Our target today is a DUF1801 domain-containing protein from Archaea, possibly just one domain of it, and our binder is a helical minibinder of 93 residues.

The target sequence: MLRRLRRTIQAAAPDAEEVLSYGMPAFRQRRILVYFAAFKDHCSLFVGSAGVRRQFSAELGPFMTGKGTARFTPDRPLPARLVTRIVKARVAEIAVRRAT

The starting design: SRRRELVLERIAAALEAVIGSGRRPSPDDLRELFEALAETVRREDPGLSADDLADLLFERNPRIARNVRGFFPNPEGFMEFKDLLADIIREAQ

Computed backbone of the complex, before any changes:
């Protein structure tokens, strides 16, 4: 299940690296893009920015549990297009803040 | 100071709101976390977001990160606390 997520993130952010942070896999391009993990019954995605989470709140809503976790399963995956747009938005956000 | 005490109370409340069960943080745990937070905010580029500052706090202080992470039975709770911590940073600025 996480193989497709990893491929999607890598395609959206080719300069990002996969790291281990707080015992969780994450992708980082200067700053954290997302965290992700597999659990017994689901996988989780955590976007590293409250602003980006808010930007995509309508599309993330069906997957959200609690305040910041998007949960997904093989039967109900996160759409690759949504993941791509989230990652690109976070990369752009990081780039803008460095320029200032 | 009174502002420092309010921030410490907010950090404690955020931990209690997301801790699933088990250990309670000590006053020393809260003080240590606050001091690391203040140092991170003071030393880093003021253009960094509150989300980035919360991440940097734990990146720069791995012992504190391990200790705080240990209050949560799973990483989802820890991530939720990090978001609440970012809210505290945002409101303090």
């Amino acid at each position: 299940m996480l193989r497709r997520l990893r491929r999607t993130i890598q395609a959206a952010a080719p300069d990002a690296e996969e790291v281990l942070s707080y015992g969780m896999p994450a992708f980082r391009q200067r700053r954290i893009l997302v965290y992700f993990a597999a659990f017994k019954d689901h996988c989780s995605l955590f976007v590293g920015s409250a602003g980006v989470r808010r930007q995509f709140s309508a599309e993330l809503g069906p997957f959200m549990t609690g305040k910041g976790t998007a949960r997904f399963t093989p039967d109900r995956p996160l759409p690759a297009r949504l993941v791509t747009r989230i990652v690109k938005a976070r990369v752009a956000e990081i780039a803008v803040r460095r320029a200032t | 100071s009174r502002r420092r005490e309010l921030v410490l109370e907010r950090i404690a409340a955020a931990l209690e709101a997301v801790i699933g069960s088990g250990r309670r943080p000590s006053p020393d745990d809260l003080r240590e976390l606050f001091e690391a937070l203040a140092e991170t905010v003071r030393r880093e580029d003021p253009g960094l977001s509150a989300d980035d500052l919360a991440d940097l706090l734990f990146e720069r202080n791995p012992r504190i990160a391990r200790n705080v992470r240990g209050f949560f039975p799973n990483p989802e709770g820890f991530m939720e606390f990090k978001d609440l911590l970012a809210d505290i940073i945002r409101e303090a600025q």

Nothing here is measured in a laboratory; every structure and every effect on binding is a computed prediction.

The design sits on the target mainly through its third and fifth helices. From helix 3, Asp51 hydrogen-bonds to the backbone of target Ala50, Asp55 hydrogen-bonds to target Tyr22 and Tyr35, and Asp52 pairs with target Arg31 and Arg90. From helix 5, Met79 lies against target Tyr22, Met24, Tyr35 and Phe46, while Glu76 reaches target His42, Ser44 and Arg71.

Each variant makes one or more swaps in the best binder so far, which we call the template, and is judged against it.

## Variant 1

We begin with Gly47Lys and Phe78Tyr. The loop glycine grazes target Arg97, and Phe78, in helix 5, rests on target Tyr22. The variant ranks far lower, with no reliable placement on the target. A lysine near an arginine may be repelled, or the added hydroxyl may fit poorly, but we cannot separate the two.

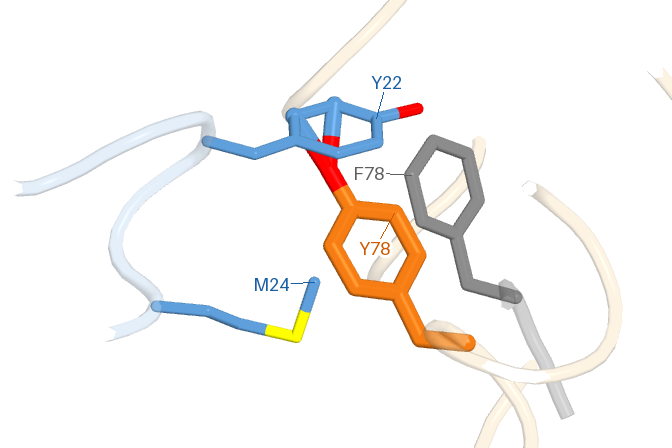
Phe78Tyr beside target Tyr22 and Met24, with the old side chain gray, the new one orange and the target's residues blue. Throughout, dashed lines are the polar contacts of just the one model drawn; some don't hold up in repeat predictions, and the text doesn't count them.

## Variant 2

Next come Leu48Glu, Asn74His and Asp83Val. The first two are loop positions without steady target contact, while Asp83, in helix 5, forms a salt bridge with target Arg53. The result is a predicted gain, and this becomes the template. Glu48 pairs with target Arg31, His74 leans on target Phe39, and Val83 trades the salt bridge for packing against target Lys67. Any of these could contribute.

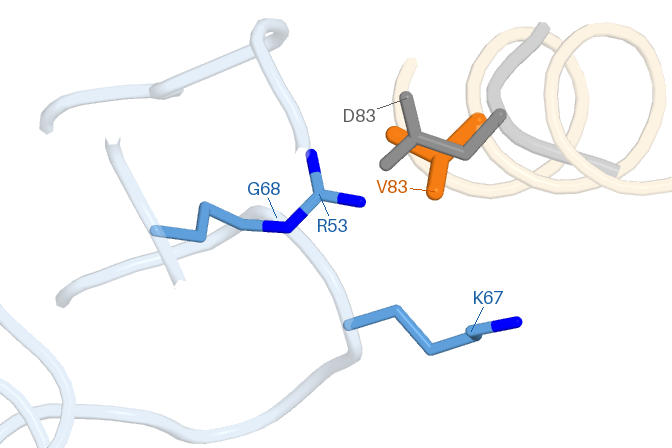
Asp83Val with target Arg53, Lys67 and Gly68.

## Variant 3

Now consider Asp51Leu. The aspartate nestles against target Gly48 and Ser49 and bonds to the backbone of target Ala50. Predicted affinity is far lower, and no dependable pose emerges. Leucine is similar in size but cannot accept a hydrogen bond, so it probably leaves that backbone without a partner.

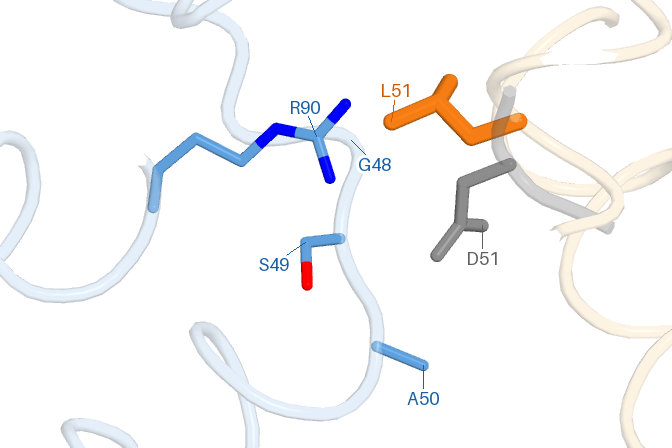
Asp51Leu with target Gly48, Ser49, Ala50 and Arg90.

## Variant 4

Asp51Thr puts a small polar residue at the same spot, facing target Gly48 through Ala50. This is predicted to destabilize the complex severely, again leaving the pose uncertain. Polarity alone seems insufficient: threonine lacks both the charge and the reach of the carboxylate.

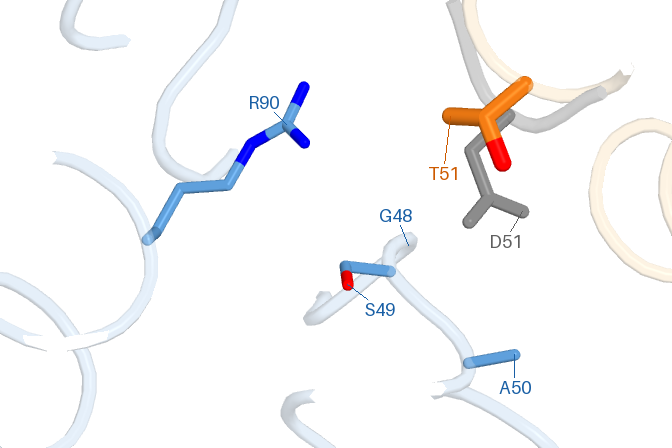
Asp51Thr with target Gly48, Ser49, Ala50 and Arg90.

## Variant 5

Here we combine Glu48Arg, His74Ala and Met79Thr. In the template, Glu48 pairs with target Arg31, His74 touches target Phe39, and Met79 covers target Met24, Tyr35 and Phe46. The combination ranks lower. Arg48 puts positive charge beside target Arg31, Ala74 makes no lasting contact, and Thr79 no longer reaches target Tyr35. Repulsion and thinner packing are both plausible causes.

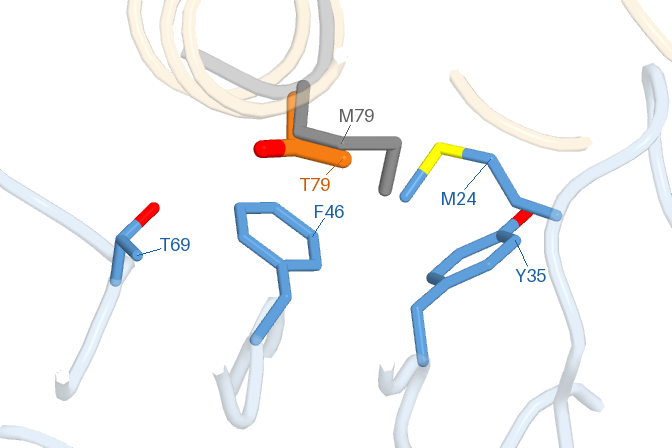
Met79Thr with target Met24, Tyr35, Phe46 and Thr69.

## Variant 6

Glu48Asp shortens the loop residue that pairs with target Arg31. Predicted affinity is about the same, and we keep the template. The aspartate has no steady partner, which suggests that this salt bridge is worth little by itself.

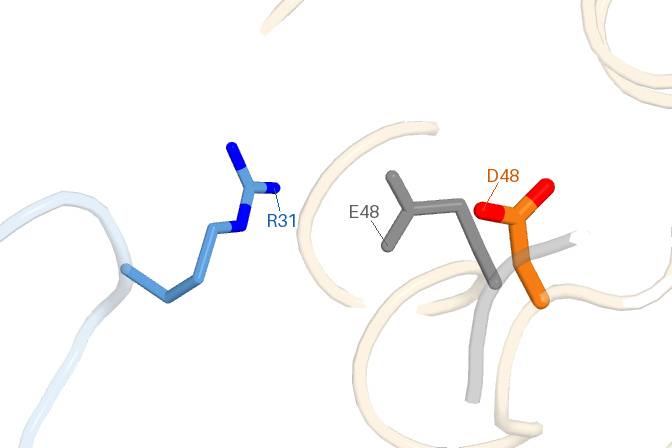
Glu48Asp beside target Arg31.

## Variant 7

Pro62Ala changes a residue in helix 4 with no regular target contact. The ranking hardly moves, so proline stays. Alanine does not engage the target either, and the helix apparently tolerates both.

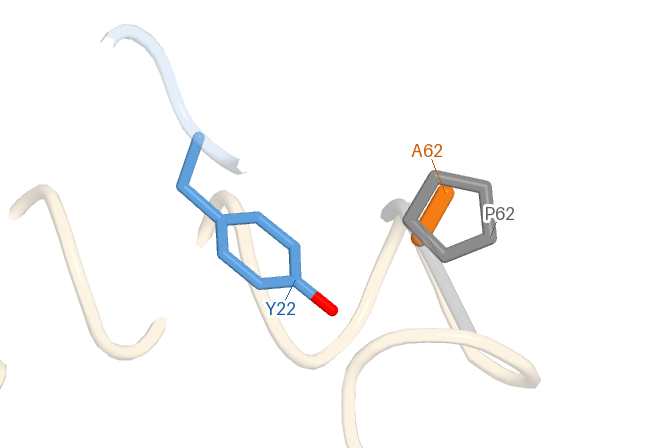
Pro62Ala with target Tyr22.

## Variant 8

With Glu59Pro we alter a residue in helix 3 that only brushes target Ser21, Tyr22 and Ile32. There is no clear predicted gain or loss, and the swap is left behind. Proline settles against target Tyr22, perhaps offsetting the strain it usually brings to a helix.

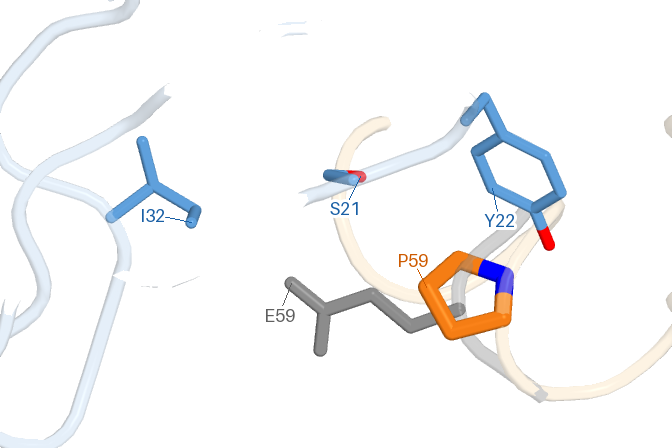
Glu59Pro with target Ser21, Tyr22 and Ile32.

## Variant 9

Take Phe58Ser together with Glu76Phe. Phe58, in helix 3, lies on target Tyr22. Glu76 packs against target Phe39, Phe46 and Thr69, hydrogen-bonds to target His42 and Ser44, and pairs with target Arg71. We see a large predicted loss and no trustworthy pose. Phenylalanine cannot replace that polar network, and serine offers little surface to the tyrosine, so either swap could be responsible.

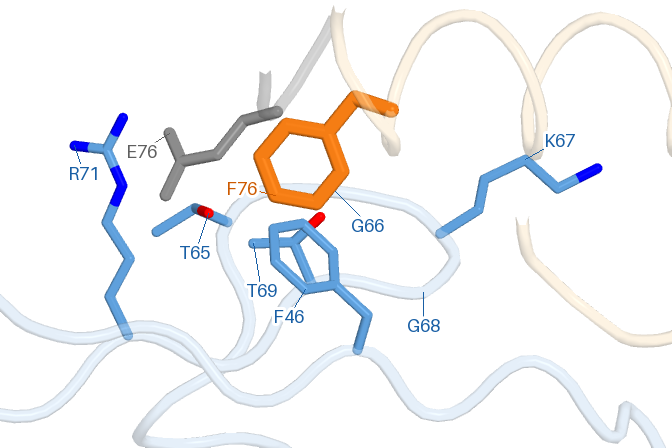
Glu76Phe, with the variant laid onto the earlier design's pose, near target Phe46, Thr65 through Thr69, and Arg71.

## Variant 10

Met79Phe comes on its own, where methionine covers target Met24, Tyr35 and Phe46. It is predicted to stabilize the complex, and we carry it forward. The ring keeps the same partners, and neighboring binder Glu80 now packs against target Lys67. A broad, rigid ring probably fills this hydrophobic patch better than a flexible methionine does.

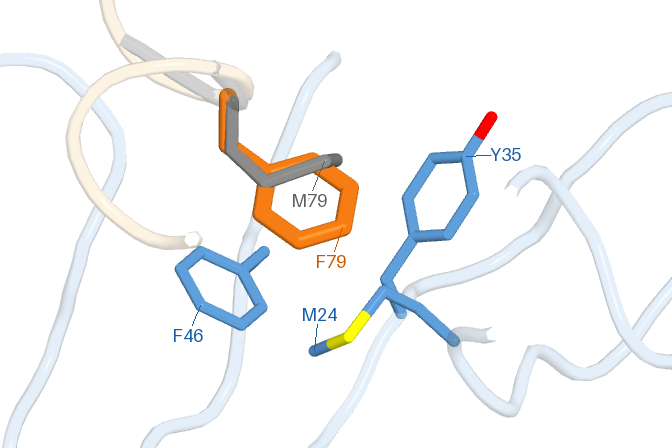
Met79Phe with target Met24, Tyr35 and Phe46.

## Variant 11

Gly47Asp adds an acid at a loop position that has no steady target contact in this template. The two designs rank about level, so glycine remains. The aspartate only skims target Arg97, apparently too loosely for the opposite charges to help.

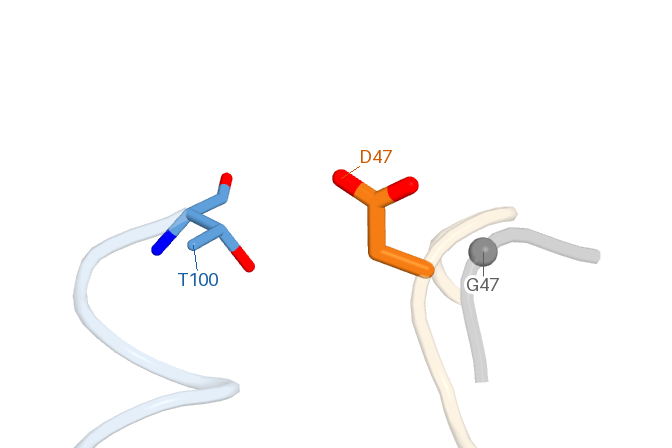
Gly47Asp with target Thr100.

## Variant 12

In helix 4, Ala65Lys replaces a small residue resting on target Tyr22. Predicted affinity is essentially unchanged, and the template stands. Lysine rests on the same ring, while binder Asp55 loses its backbone hydrogen bond with that tyrosine. There seems to be room for a longer side chain, but no net reward.

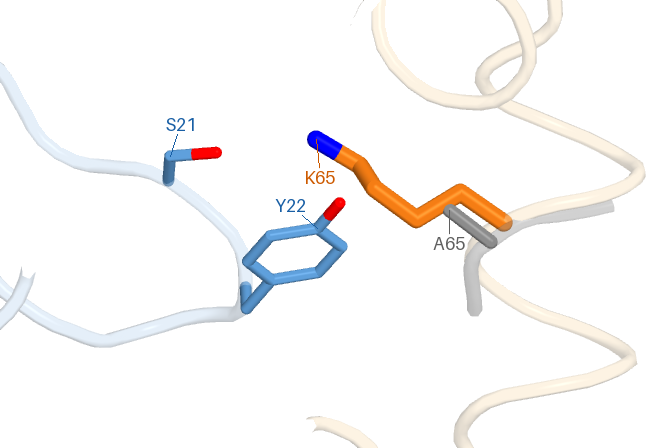
Ala65Lys with target Ser21 and Tyr22.

## Variant 13

Asp51Gln and Asp55Thr change a pair of acids in helix 3. Asp51 bonds to the backbone of target Ala50, while Asp55 bonds to target Tyr22 and Tyr35 and touches target Ile32. This variant ranks much lower. Gln51 bonds to the backbone of target Ser49 instead, and Thr55 scarcely reaches the old partners. That fits a need for aspartate at 51, though the loss at 55 may matter too.

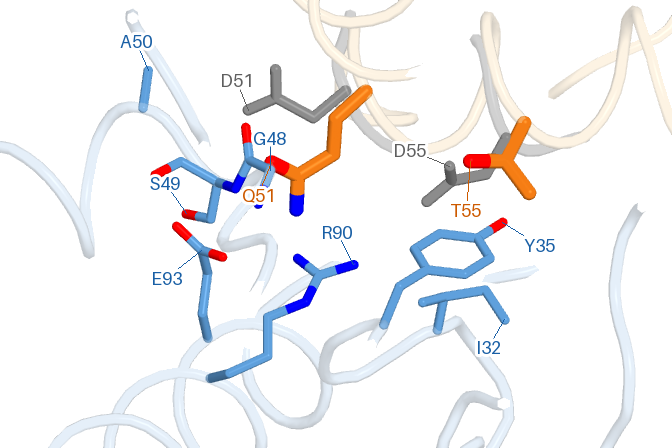
Asp51Gln and Asp55Thr with target Ile32, Tyr35, Gly48, Ser49, Ala50, Arg90 and Glu93.

## Variant 14

We turn to Arg4Tyr and Phe72Tyr. Arg4, in helix 1, holds its positive charge near target Arg31, and Phe72 is a loop residue without steady target contact. Predicted affinity is higher, giving us a new template. Tyr4 just grazes target Arg31, Tyr72 stays clear, and binder Glu48 gains a salt bridge with target Arg30. Relief of repulsion is a reasonable explanation, although neither swap is tested alone.

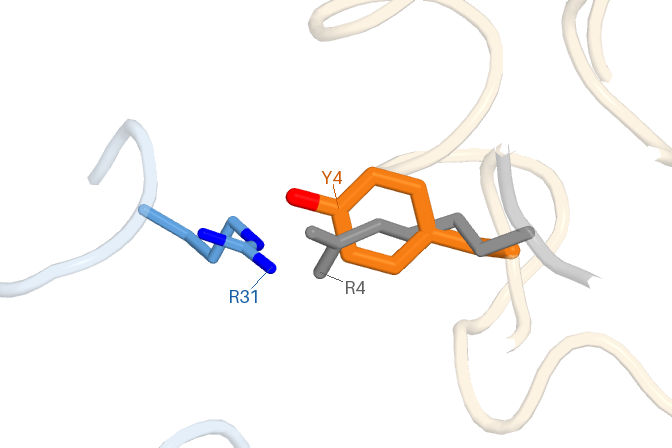
Arg4Tyr beside target Arg31.

## Variant 15

Now we try Arg24Lys, Gly47Asp and Leu84Asp. Loop residue Arg24 and helix 5 residue Leu84 have no steady target partners, and Gly47 lightly touches target Arg97. Together they give a predicted loss. Asp47 hydrogen-bonds to target Thr100, Asp84 pairs with target Lys67, and Lys24 stays out of contact, but binder Glu48 lets go of target Arg30. New polar contacts, we see, need not improve a design.

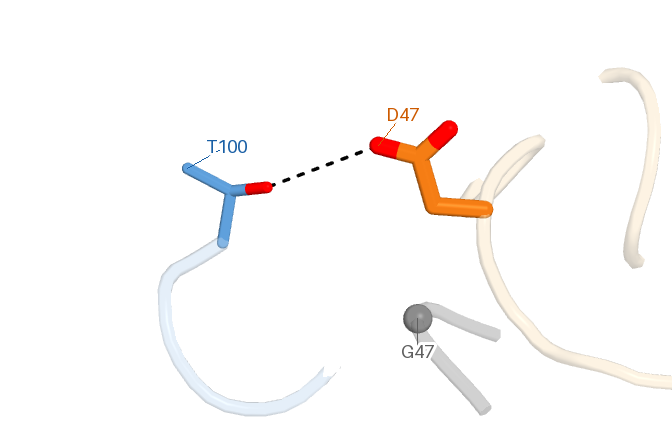
Gly47Asp with target Thr100, the old binder laid onto the new pose.

## Variant 16

Gly47Asp, Glu48Leu and His74Asn all fall in loops. Gly47 brushes target Arg97, Glu48 pairs with target Arg30 and Arg31, and His74 leans on target Phe39. The set is predicted to destabilize the complex. Asp47 finds no steady partner, Leu48 gives up the salt bridges, and Asn74 hardly reaches the ring. The looser contacts may explain the drop, but we cannot assign it to one swap.

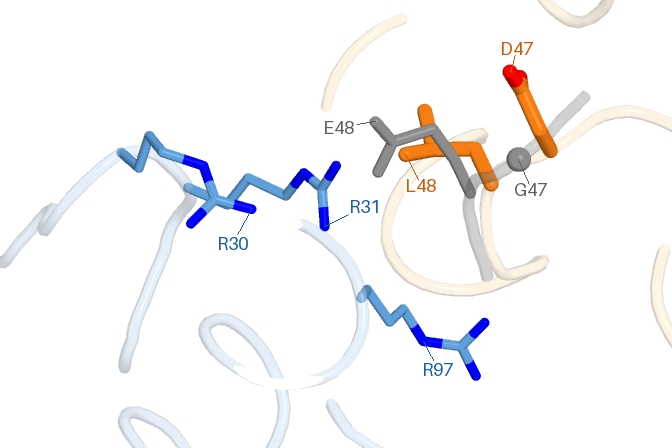
Glu48Leu and Gly47Asp with target Arg30, Arg31 and Arg97.

## Variant 17

Consider Leu56Asp, Phe79Asn and Glu80Phe. Leu56, in helix 3, lies against target Arg31, and Phe79 fills the patch around target Met24, Tyr35 and Phe46. Glu80 hydrogen-bonds to the target backbone from Lys67 through Thr69. Predicted affinity falls sharply, and the binder has no convincing pose. Polar groups replace hydrophobic ones and a ring replaces a hydrogen-bond acceptor, so several mismatches are likely.

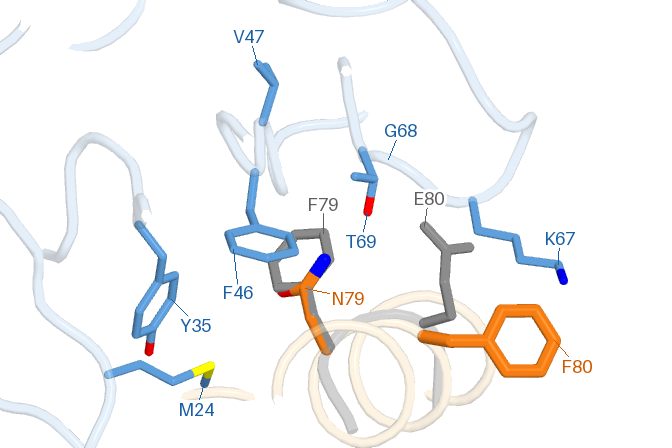
Phe79Asn and Glu80Phe with target Met24, Tyr35, Phe46, Val47, Lys67, Gly68 and Thr69.

## Variant 18

Gly47Asp appears alone on the current template, where the glycine skims target Arg97. This time it ranks lower. Aspartate makes the same faint contact, but binder Glu48 loses its bridge to target Arg30. The template for variant 11 had no such bridge to lose, which may explain why the swap was neutral there.

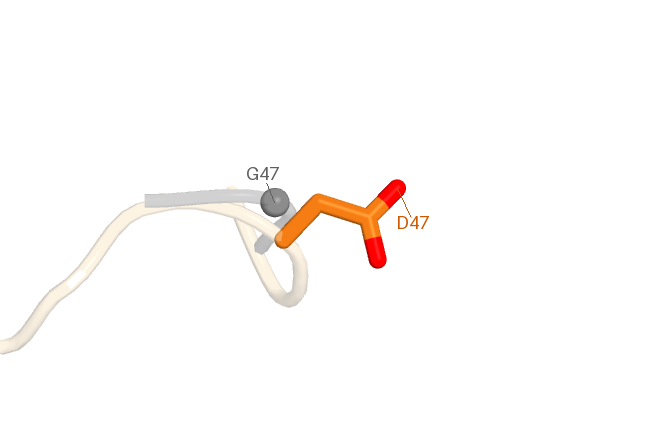
Gly47Asp, with no target residue close enough to be drawn.

## Variant 19

Phe34Leu changes a residue in helix 2 with no steady hold on the target. The outcome is a predicted loss. Leucine makes no contact either, yet binder Glu48 releases target Arg30 and binder Leu56 slips off target Arg31, even as binder Asp52 pairs with it. Direct contacts do not explain this; the smaller residue may alter the binder's own packing.

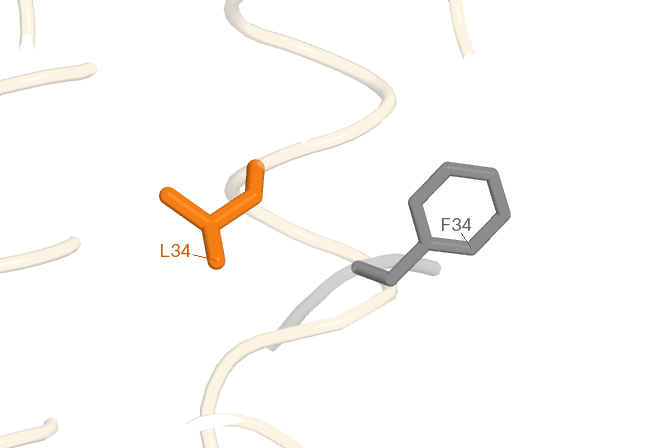
Phe34Leu, with the old binder laid onto the new pose and no target residue close enough to be drawn.

## The overall picture

The best design is variant 14, carrying Arg4Tyr, Leu48Glu, Phe72Tyr, Asn74His, Met79Phe and Asp83Val. It ranks far higher than the start, and its interface is predicted with confidence.

Its sequence: SRRYELVLERIAAALEAVIGSGRRPSPDDLRELFEALAETVRREDPGESADDLADLLFERNPRIARNVRGFYPHPEGFFEFKVLLADIIREAQ

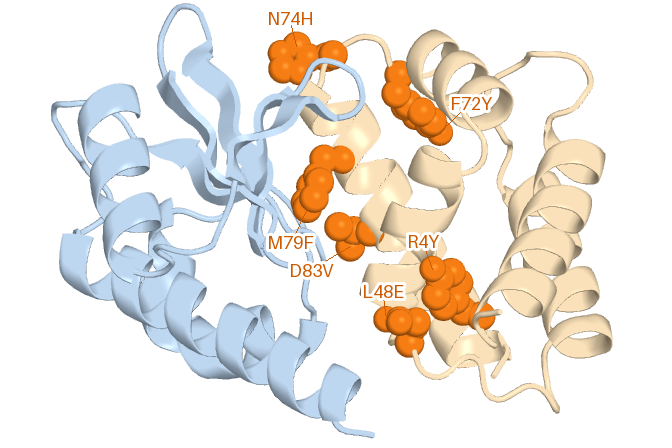
The whole final complex, with the target pale blue, the binder pale orange and the side chains that differ from the start as orange spheres.

So what does this target want? The predictions favor a hydrophobic center ringed by well-placed acids. At binder position 79 they favor phenylalanine against target Met24, Tyr35 and Phe46, the only gain traced to a single swap. At 51 they favor aspartate facing the backbone of target Ala50, since every replacement tried comes with a large predicted loss.

The evidence elsewhere comes from combined swaps. It supports keeping binder Asp55 on target Tyr35, Glu76 at target His42, Ser44 and Arg71, and Glu80 along the target backbone at Lys67 through Thr69. Binder Phe58 and Phe78 supply rings against target Tyr22, Leu56 packs on target Arg31, and His74 on target Phe39.

Near target Arg30 and Arg31, the predictions favor an acid at binder position 48 and no arginine at 4 or 48. They also favor keeping binder Gly47 and Phe34, which hardly engage the target, while 59, 62 and 65 tolerate the swaps tried. Above all, they argue against small polar residues in the hydrophobic center and against hydrophobic replacements for the acids that bond to the target's backbone.